Side-chain changes in a minibinder against a Lipocalin-free target

An arginine beside a patch of leucine, methionine and tyrosine side chains marked the modelled binding site on the target, a carboxypeptidase regulatory-like domain-containing protein from Lacipirellulaceae. A 90-residue minibinder laid its second helix across this patch.

Target sequence: MAKTGWIARVAWLPAAALIAATLGCGAGPEMAPVEGTVTLDGKPLEFGLVMLHPLKGQVAQGLIGAGGAFSLSTFEPGDGVPFGAYRVSVLCYEGHDPSKASAAKGPEEGFLLGRSLIPLRYSRATSSGLTVDVGPDGVRDLTLALSSRK

Starting binder: SEDEADLAEDAQLDEEQYKNKLTLMLYNVLRYLVEKGIMSEEAAEALSAKELAEIVKEFYKKIKAQGKAFVERQKFRLMVEFVKELIAAQ

Predicted structure:
Amino acid sequence: MAKTGWIARVAWLPAAALIAATLGCGAGPEMAPVEGTVTLDGKPLEFGLVMLHPLKGQVAQGLIGAGGAFSLSTFEPGDGVPFGAYRVSVLCYEGHDPSKASAAKGPEEGFLLGRSLIPLRYSRATSSGLTVDVGPDGVRDLTLALSSRK
Amino acid sequence: SEDEADLAEDAQLDEEQYKNKLTLMLYNVLRYLVEKGIMSEEAAEALSAKELAEIVKEFYKKIKAQGKAFVERQKFRLMVEFVKELIAAQ
């Protein structure tokens, strides 16, 4: 929270609603670390987004980085994932590729995300076929092995 | 061509998939704003999954109130402007 001066002080108006929502929730749920890797057809997925969808509550998420590695958080950076059962979604779009961010055109040129680089079934929690249970020990080697097969 | 592929895909997404895609677009918006010096890297990295979800939720409400044709080709620009307004409100 204290890492970002101007956003932490004022931009919390949308994020201030988040702070107020946190206060309204009272005591937070028990949480644990969740980390892992994502592969597509056996190769690391070098960028993208992993999301964990609970039946009720806040989605946990994390960006995919080098070697397909990801680490999830929910309410605060680095806080892990509340205990519970989750369905997983994964997104990987060509327009999100960080190796091309500095070459990206400005917003006036209508730049969009383009095509998904993985089957769209993975972007819906109920069709991805991916689940995880988070308990007190967490999940440190969650392997999300995706297939380009439909 | 990228715009055409993006618009065609959006037409087949349900509401949750669409919001998930908006979350990814928000990451691109944050990267753009940091690159332009409008937002610090530290500020962008401090945003949690919950905070990003609230930004997407409020943005989604805003674009639903507008005409579909206006929104479909303008989503990235509209989100950039929305985030810049949040920054300016500080």

All structures were computed, and every difference in binding was predicted rather than measured. Each mutant was made from, and compared with, the baseline, meaning the best design up to that point.

Changing aspartate 14 to glutamine, valine 80 to isoleucine and isoleucine 87 to tryptophan gave a large predicted loss. Neutral Gln14 gave up the salt bridge to target Arg124, a plausible cause, and the binder shifted. Ile80 still met target Pro107, while Trp87 found no lasting partner.

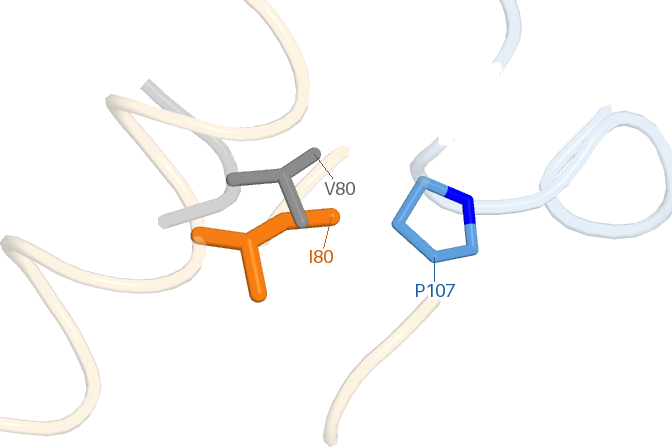
Valine 80 to isoleucine near target Pro107, with the old side chain gray, the new one orange and target residues blue. Dashes in these pictures mark polar contacts in a single prediction; a bond that most other predictions lack is treated as absent in the text.

The mutant with methionine 39 to leucine and serine 48 to tryptophan ranked far lower. Ser48 had hydrogen-bonded to the backbone of target Phe75. The much bulkier tryptophan instead lay against target Leu49, Gln61 and Leu63 in an altered pose, suggesting that it did not fit the original niche.

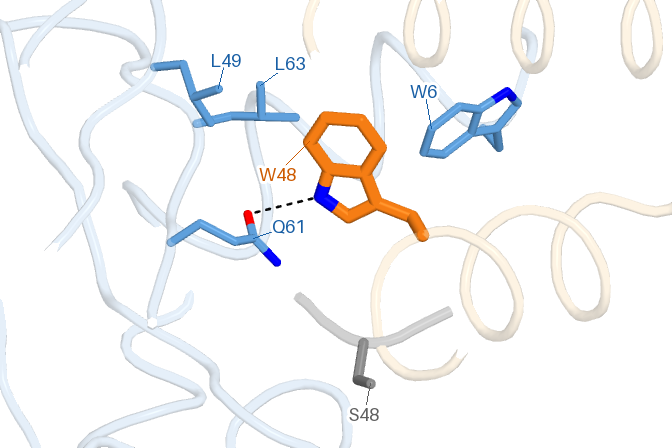
Serine 48 to tryptophan, overlaid, with target Trp6, Leu49, Gln61 and Leu63.

Predicted binding was stronger with tyrosine 32 to phenylalanine and leucine 52 to methionine, and this became the baseline. Phe32 stayed on target Pro107 without the hydroxyl, while position 52 still only grazed target Gln61. Binder Glu16 traded target His53 for Arg124 and Ala125, but no contact clearly explained the gain.

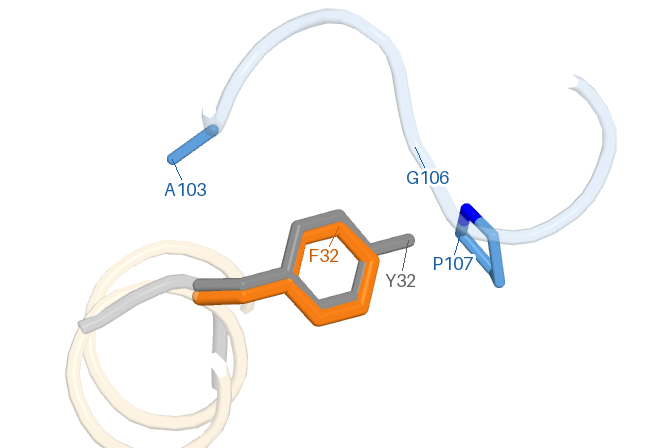
Tyrosine 32 to phenylalanine beside target Gly106 and Pro107.

Threonine 23 to leucine with arginine 77 to isoleucine left the ranking about level. As the binder moved, Leu23 kept target Leu49 but lost Met51, and Ile77 met target Glu108 instead of Pro107. The added hydrophobicity brought no evident benefit, and neither change was kept.

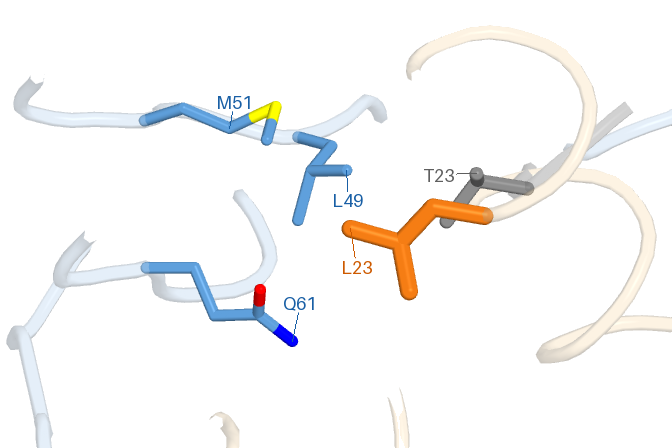
Threonine 23 to leucine with target Leu49, Met51 and Gln61.

Glutamate 9 to serine and glutamate 51 to proline were together predicted to weaken binding greatly. The short serine lost a hydrogen bond to target Tyr93 and contact with Leu120. Pro51 touched target Gln58, but its rigid backbone may have disturbed nearby binder Ser48, which let go of target Phe75.

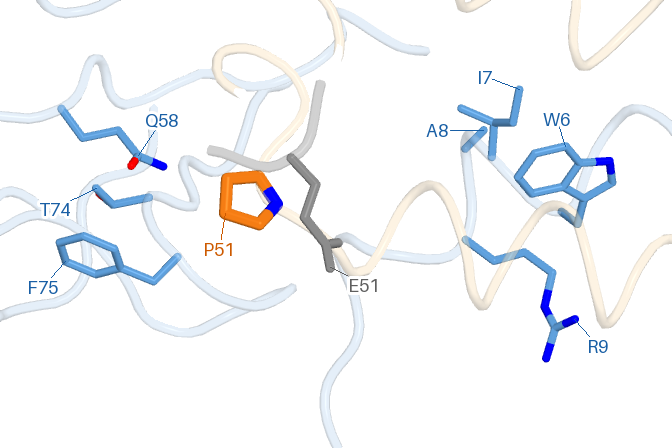
Glutamate 51 to proline near target Arg9, Gln58 and Phe75.

Combining methionine 25 to aspartate, alanine 46 to leucine and leucine 47 to arginine had a roughly neutral predicted effect, so the baseline stood. Asp25 rested on target Leu113 as methionine had, despite its charge. Binder positions 46 and 47 left target Arg9, apparently at little cost.

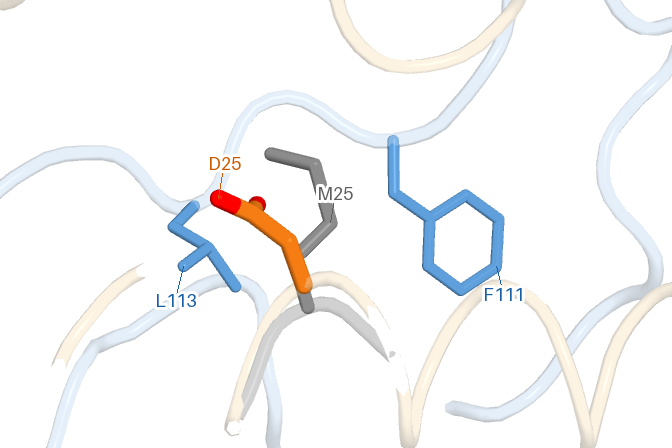
Methionine 25 to aspartate beside target Phe111 and Leu113.

With leucine 13 to tryptophan, arginine 31 to alanine and phenylalanine 82 to isoleucine, the design ranked far lower and could not be placed reliably. Leu13 had contacted target Leu120, Phe82 had contacted target Trp6, and Arg31 had skimmed the target loop around Pro98. Without a dependable structure, the cause remained open.

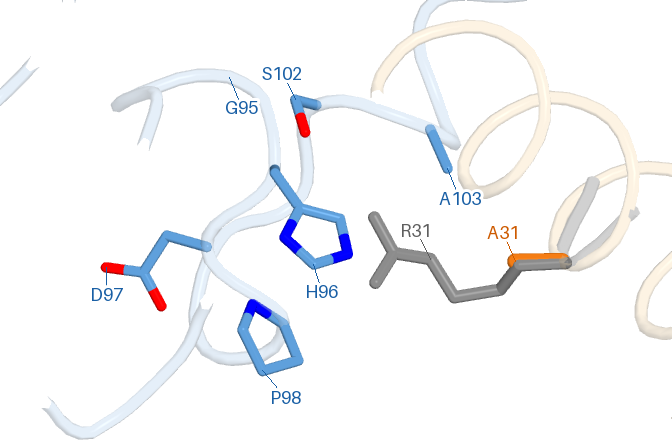
Arginine 31 to alanine, overlaid on the earlier pose, near target His96, Asp97 and Pro98.

Leucine 47 to isoleucine, methionine 52 back to leucine and glutamate 72 to glutamine produced a predicted gain and were carried forward. Positions 47 and 52 remained peripheral, while Gln72 settled against target Leu113, perhaps more easily without a charge. In the adjusted pose, binder Asn28 bonded to the backbone of target Phe111, which binder Arg31 also reached.

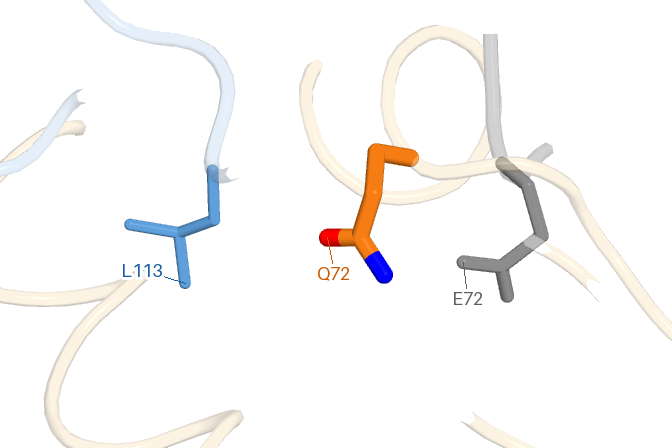
Glutamate 72 to glutamine beside target Leu113.

Tyrosine 27 to tryptophan, asparagine 28 to isoleucine and serine 48 to histidine left predicted binding essentially unchanged and were not retained. Trp27 preserved the contacts with target Leu49, Leu63 and Gln61, and His48 kept the bond to target Phe75. Ile28 lost its hydrogen bonds to the target backbone but added target Leu113, possibly in compensation.

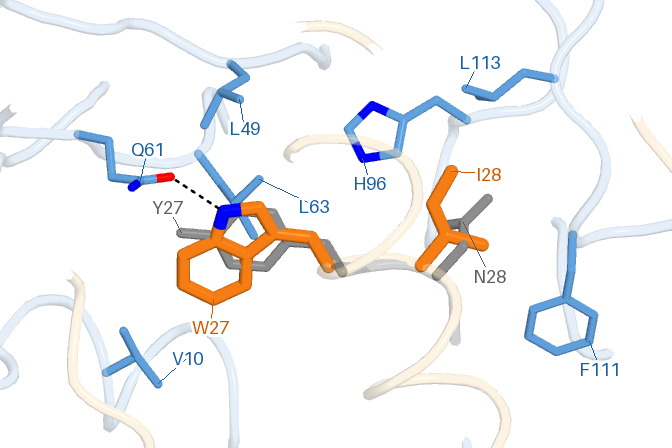
Tyrosine 27 to tryptophan and asparagine 28 to isoleucine, with target Leu49, Gln61, His96 and Phe111.

The predicted effect of glutamate 9 to arginine with alanine 53 to glutamine was positive, giving a new baseline. Arg9 exchanged the bond to target Tyr93 for one to the Gly114 backbone. Where alanine had scarcely reached the target, Gln53 lay on target Val59 and hydrogen-bonded to Gln61. Either long polar side chain could have supplied the gain.

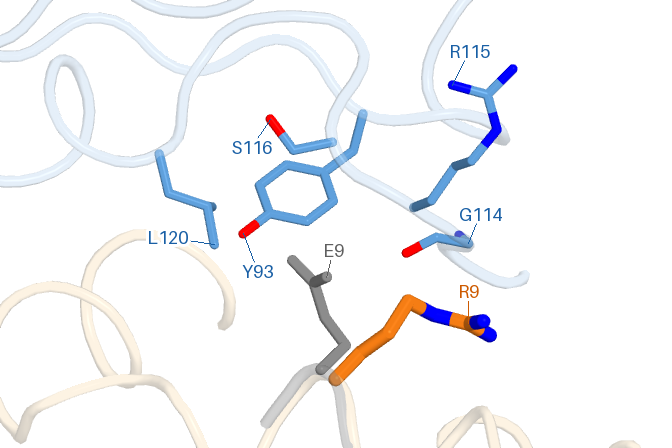
Glutamate 9 to arginine with target Tyr93, Gly114 and Arg115.

A mutant carrying asparagine 20 to methionine, asparagine 28 to phenylalanine and arginine 73 to tryptophan ranked far lower. Met20 and Phe28 touched more of the target but forfeited hydrogen bonds to its backbone at Ser123, Gly95 and Phe111. Trp73 left target Leu112. The binder shifted, perhaps pushed by the extra bulk.

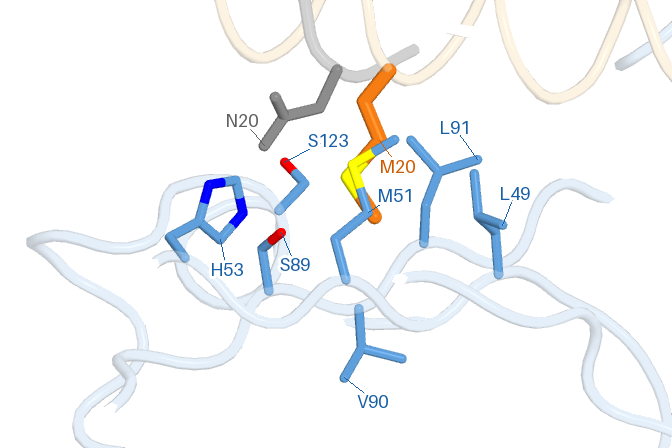
Asparagine 20 to methionine among target Met51, Leu91 and Ser123.

For glutamine 17 to leucine, tyrosine 27 to glutamate and glutamate 41 to asparagine, predicted binding was much weaker. Leu17 could not reproduce the hydrogen bonds to target Leu120 and Ser123. Glu27, whose charge probably suited target Leu49 and Leu63 poorly, paired with target Arg124 in a different pose. Position 41 stayed off the interface.

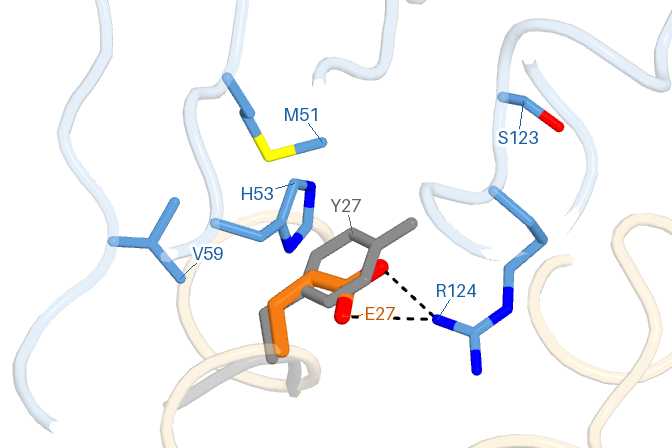
Tyrosine 27 to glutamate, overlaid, with target Met51 and Arg124.

Phenylalanine 32 to leucine plus glutamine 53 to threonine ranked alongside the baseline, which was kept. The smaller Leu32 held target Phe111 but lost Pro107 and Glu108. Thr53 bonded to target Gln58 instead of Gln61, suggesting that this edge offered alternative polar partners.

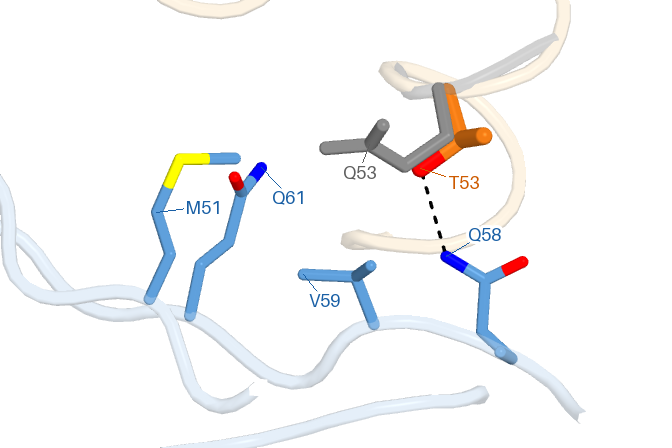
Glutamine 53 to threonine near target Gln58, Val59 and Gln61.

Changing glutamine 12 to asparagine and leucine 52 to arginine made little predicted difference, and neither was adopted. Arg52 gained a hydrogen bond to target Gln61, while the shorter Asn12 lost target Leu120. The effects may have cancelled.

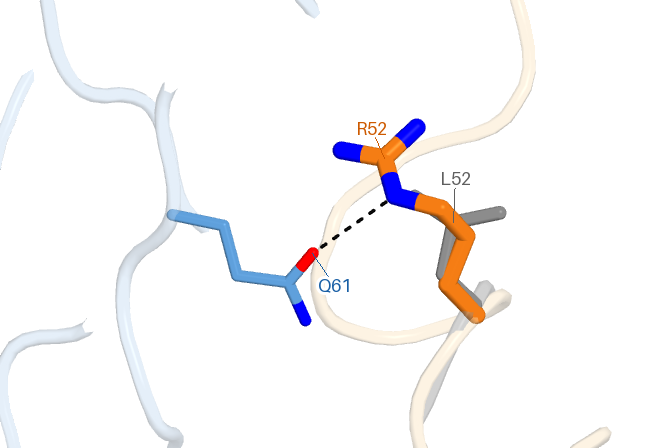
Leucine 52 to arginine beside target Gln61.

Leucine 24 to threonine with alanine 46 to valine brought a large predicted loss, with no trustworthy pose. Leu24 had nestled among target Leu49, Leu91, Tyr93 and His96, whereas Ala46 only brushed target Pro77. A smaller, polar residue in that largely hydrophobic patch was the likelier cause.

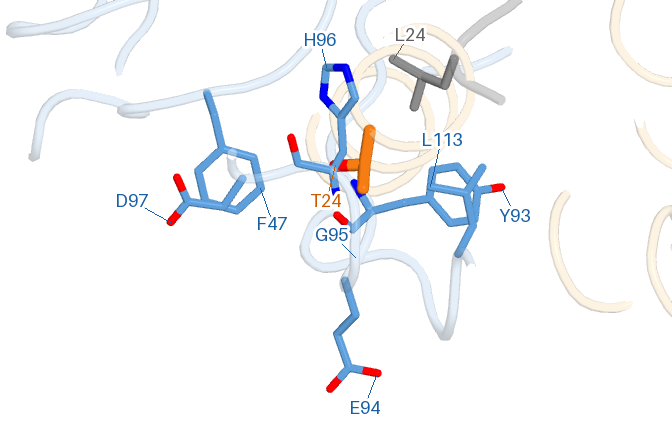
Leucine 24 to threonine, overlaid on the earlier pose, near target Tyr93, His96 and Leu113.

The predicted effect of serine 48 to isoleucine and lysine 50 to isoleucine was strongly negative. Lacking a hydroxyl, Ile48 lost the bond to target Phe75, and Ile50 lost the backbone pairing with target Thr74. The binder moved, and its Tyr27 no longer bonded to target Gln61.

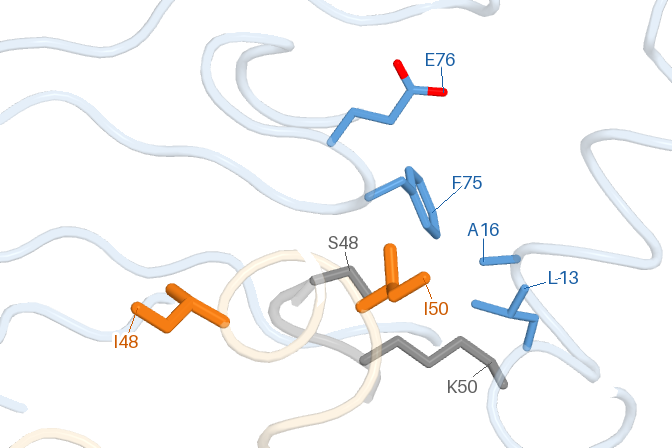
Serine 48 to isoleucine and lysine 50 to isoleucine, overlaid, with target Phe75 and Glu76.

Leucine 24 to alanine, valine 34 to threonine and glutamate 45 to asparagine were predicted to weaken binding sharply. Ala24 made only a backbone hydrogen bond to target His96, with none of leucine's packing. The other positions had little or no target contact before or after, again pointing to position 24.

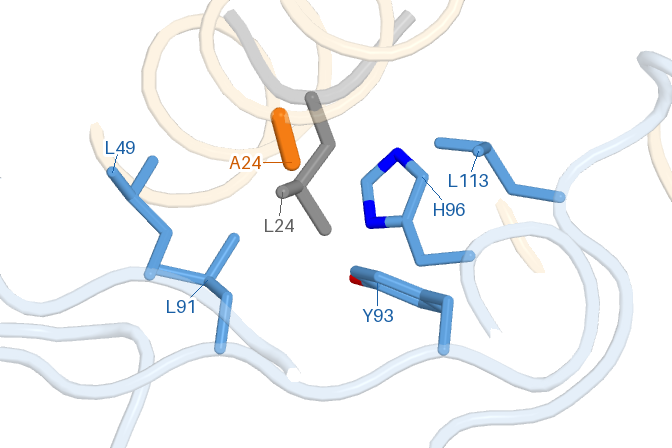
Leucine 24 to alanine among target Leu49, Leu91, Tyr93 and His96.

Lysine 36 to methionine with isoleucine 47 to alanine ranked far lower. Only glancing contacts with target Pro107 and Pro77 disappeared at those positions, too little to explain the result. The pose changed, however, and binder Arg9 left target Gly114 and Arg115, so the effect may have been indirect.

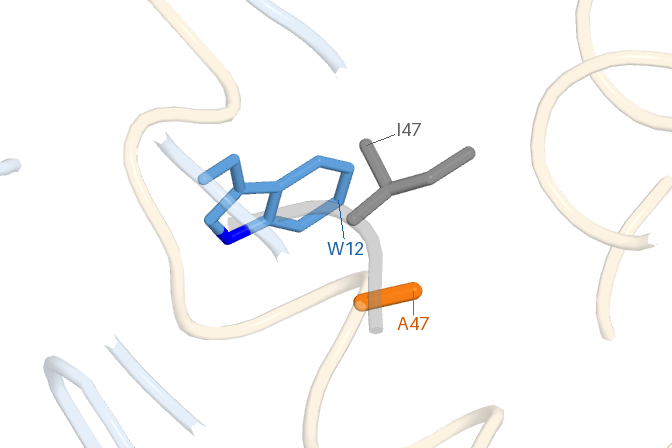
Isoleucine 47 to alanine with target Trp12.

The best design was the baseline established by glutamate 9 to arginine and alanine 53 to glutamine. It also carried Phe32, Ile47 and Gln72, had a confidently predicted interface, and ranked far higher than the start.

Final binder: SEDEADLARDAQLDEEQYKNKLTLMLYNVLRFLVEKGIMSEEAAEAISAKELQEIVKEFYKKIKAQGKAFVQRQKFRLMVEFVKELIAAQ

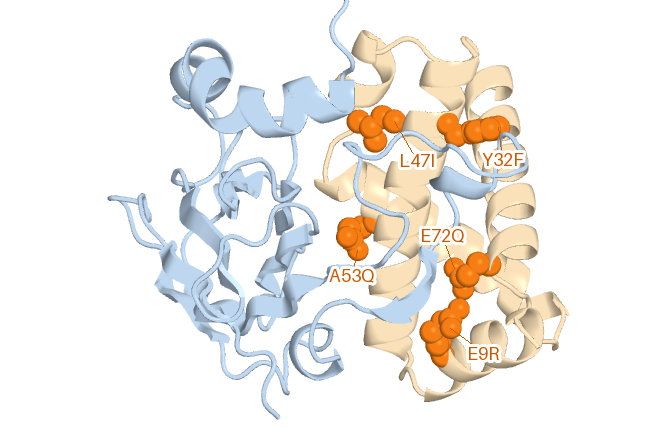
The final complex, with the target pale blue, the binder pale orange and side chains differing from the start as orange spheres.

Because changes always came in groups, preferences at single positions remained inferences. The predictions favored a second helix with a full-sized hydrophobic side chain at 24, facing target Leu49, Leu91 and Tyr93, and an aromatic hydrogen-bond donor at 27, facing target Leu63 and Gln61. Around these, they favored polar anchors: Asp14 for target Arg124, Gln17 and Asn20 for target Ser123, and serine or histidine at 48 for the backbone of target Phe75. Predicted gains accompanied Phe32, Ile47 with Gln72, and Arg9 with Gln53, although positions 32 and 53 tolerated smaller substitutes. The predictions disfavored mutants that shrank binder Leu24 or Ile47, put an acid at 27, or replaced the polar anchors with hydrophobic bulk, even where that bulk touched more of the target.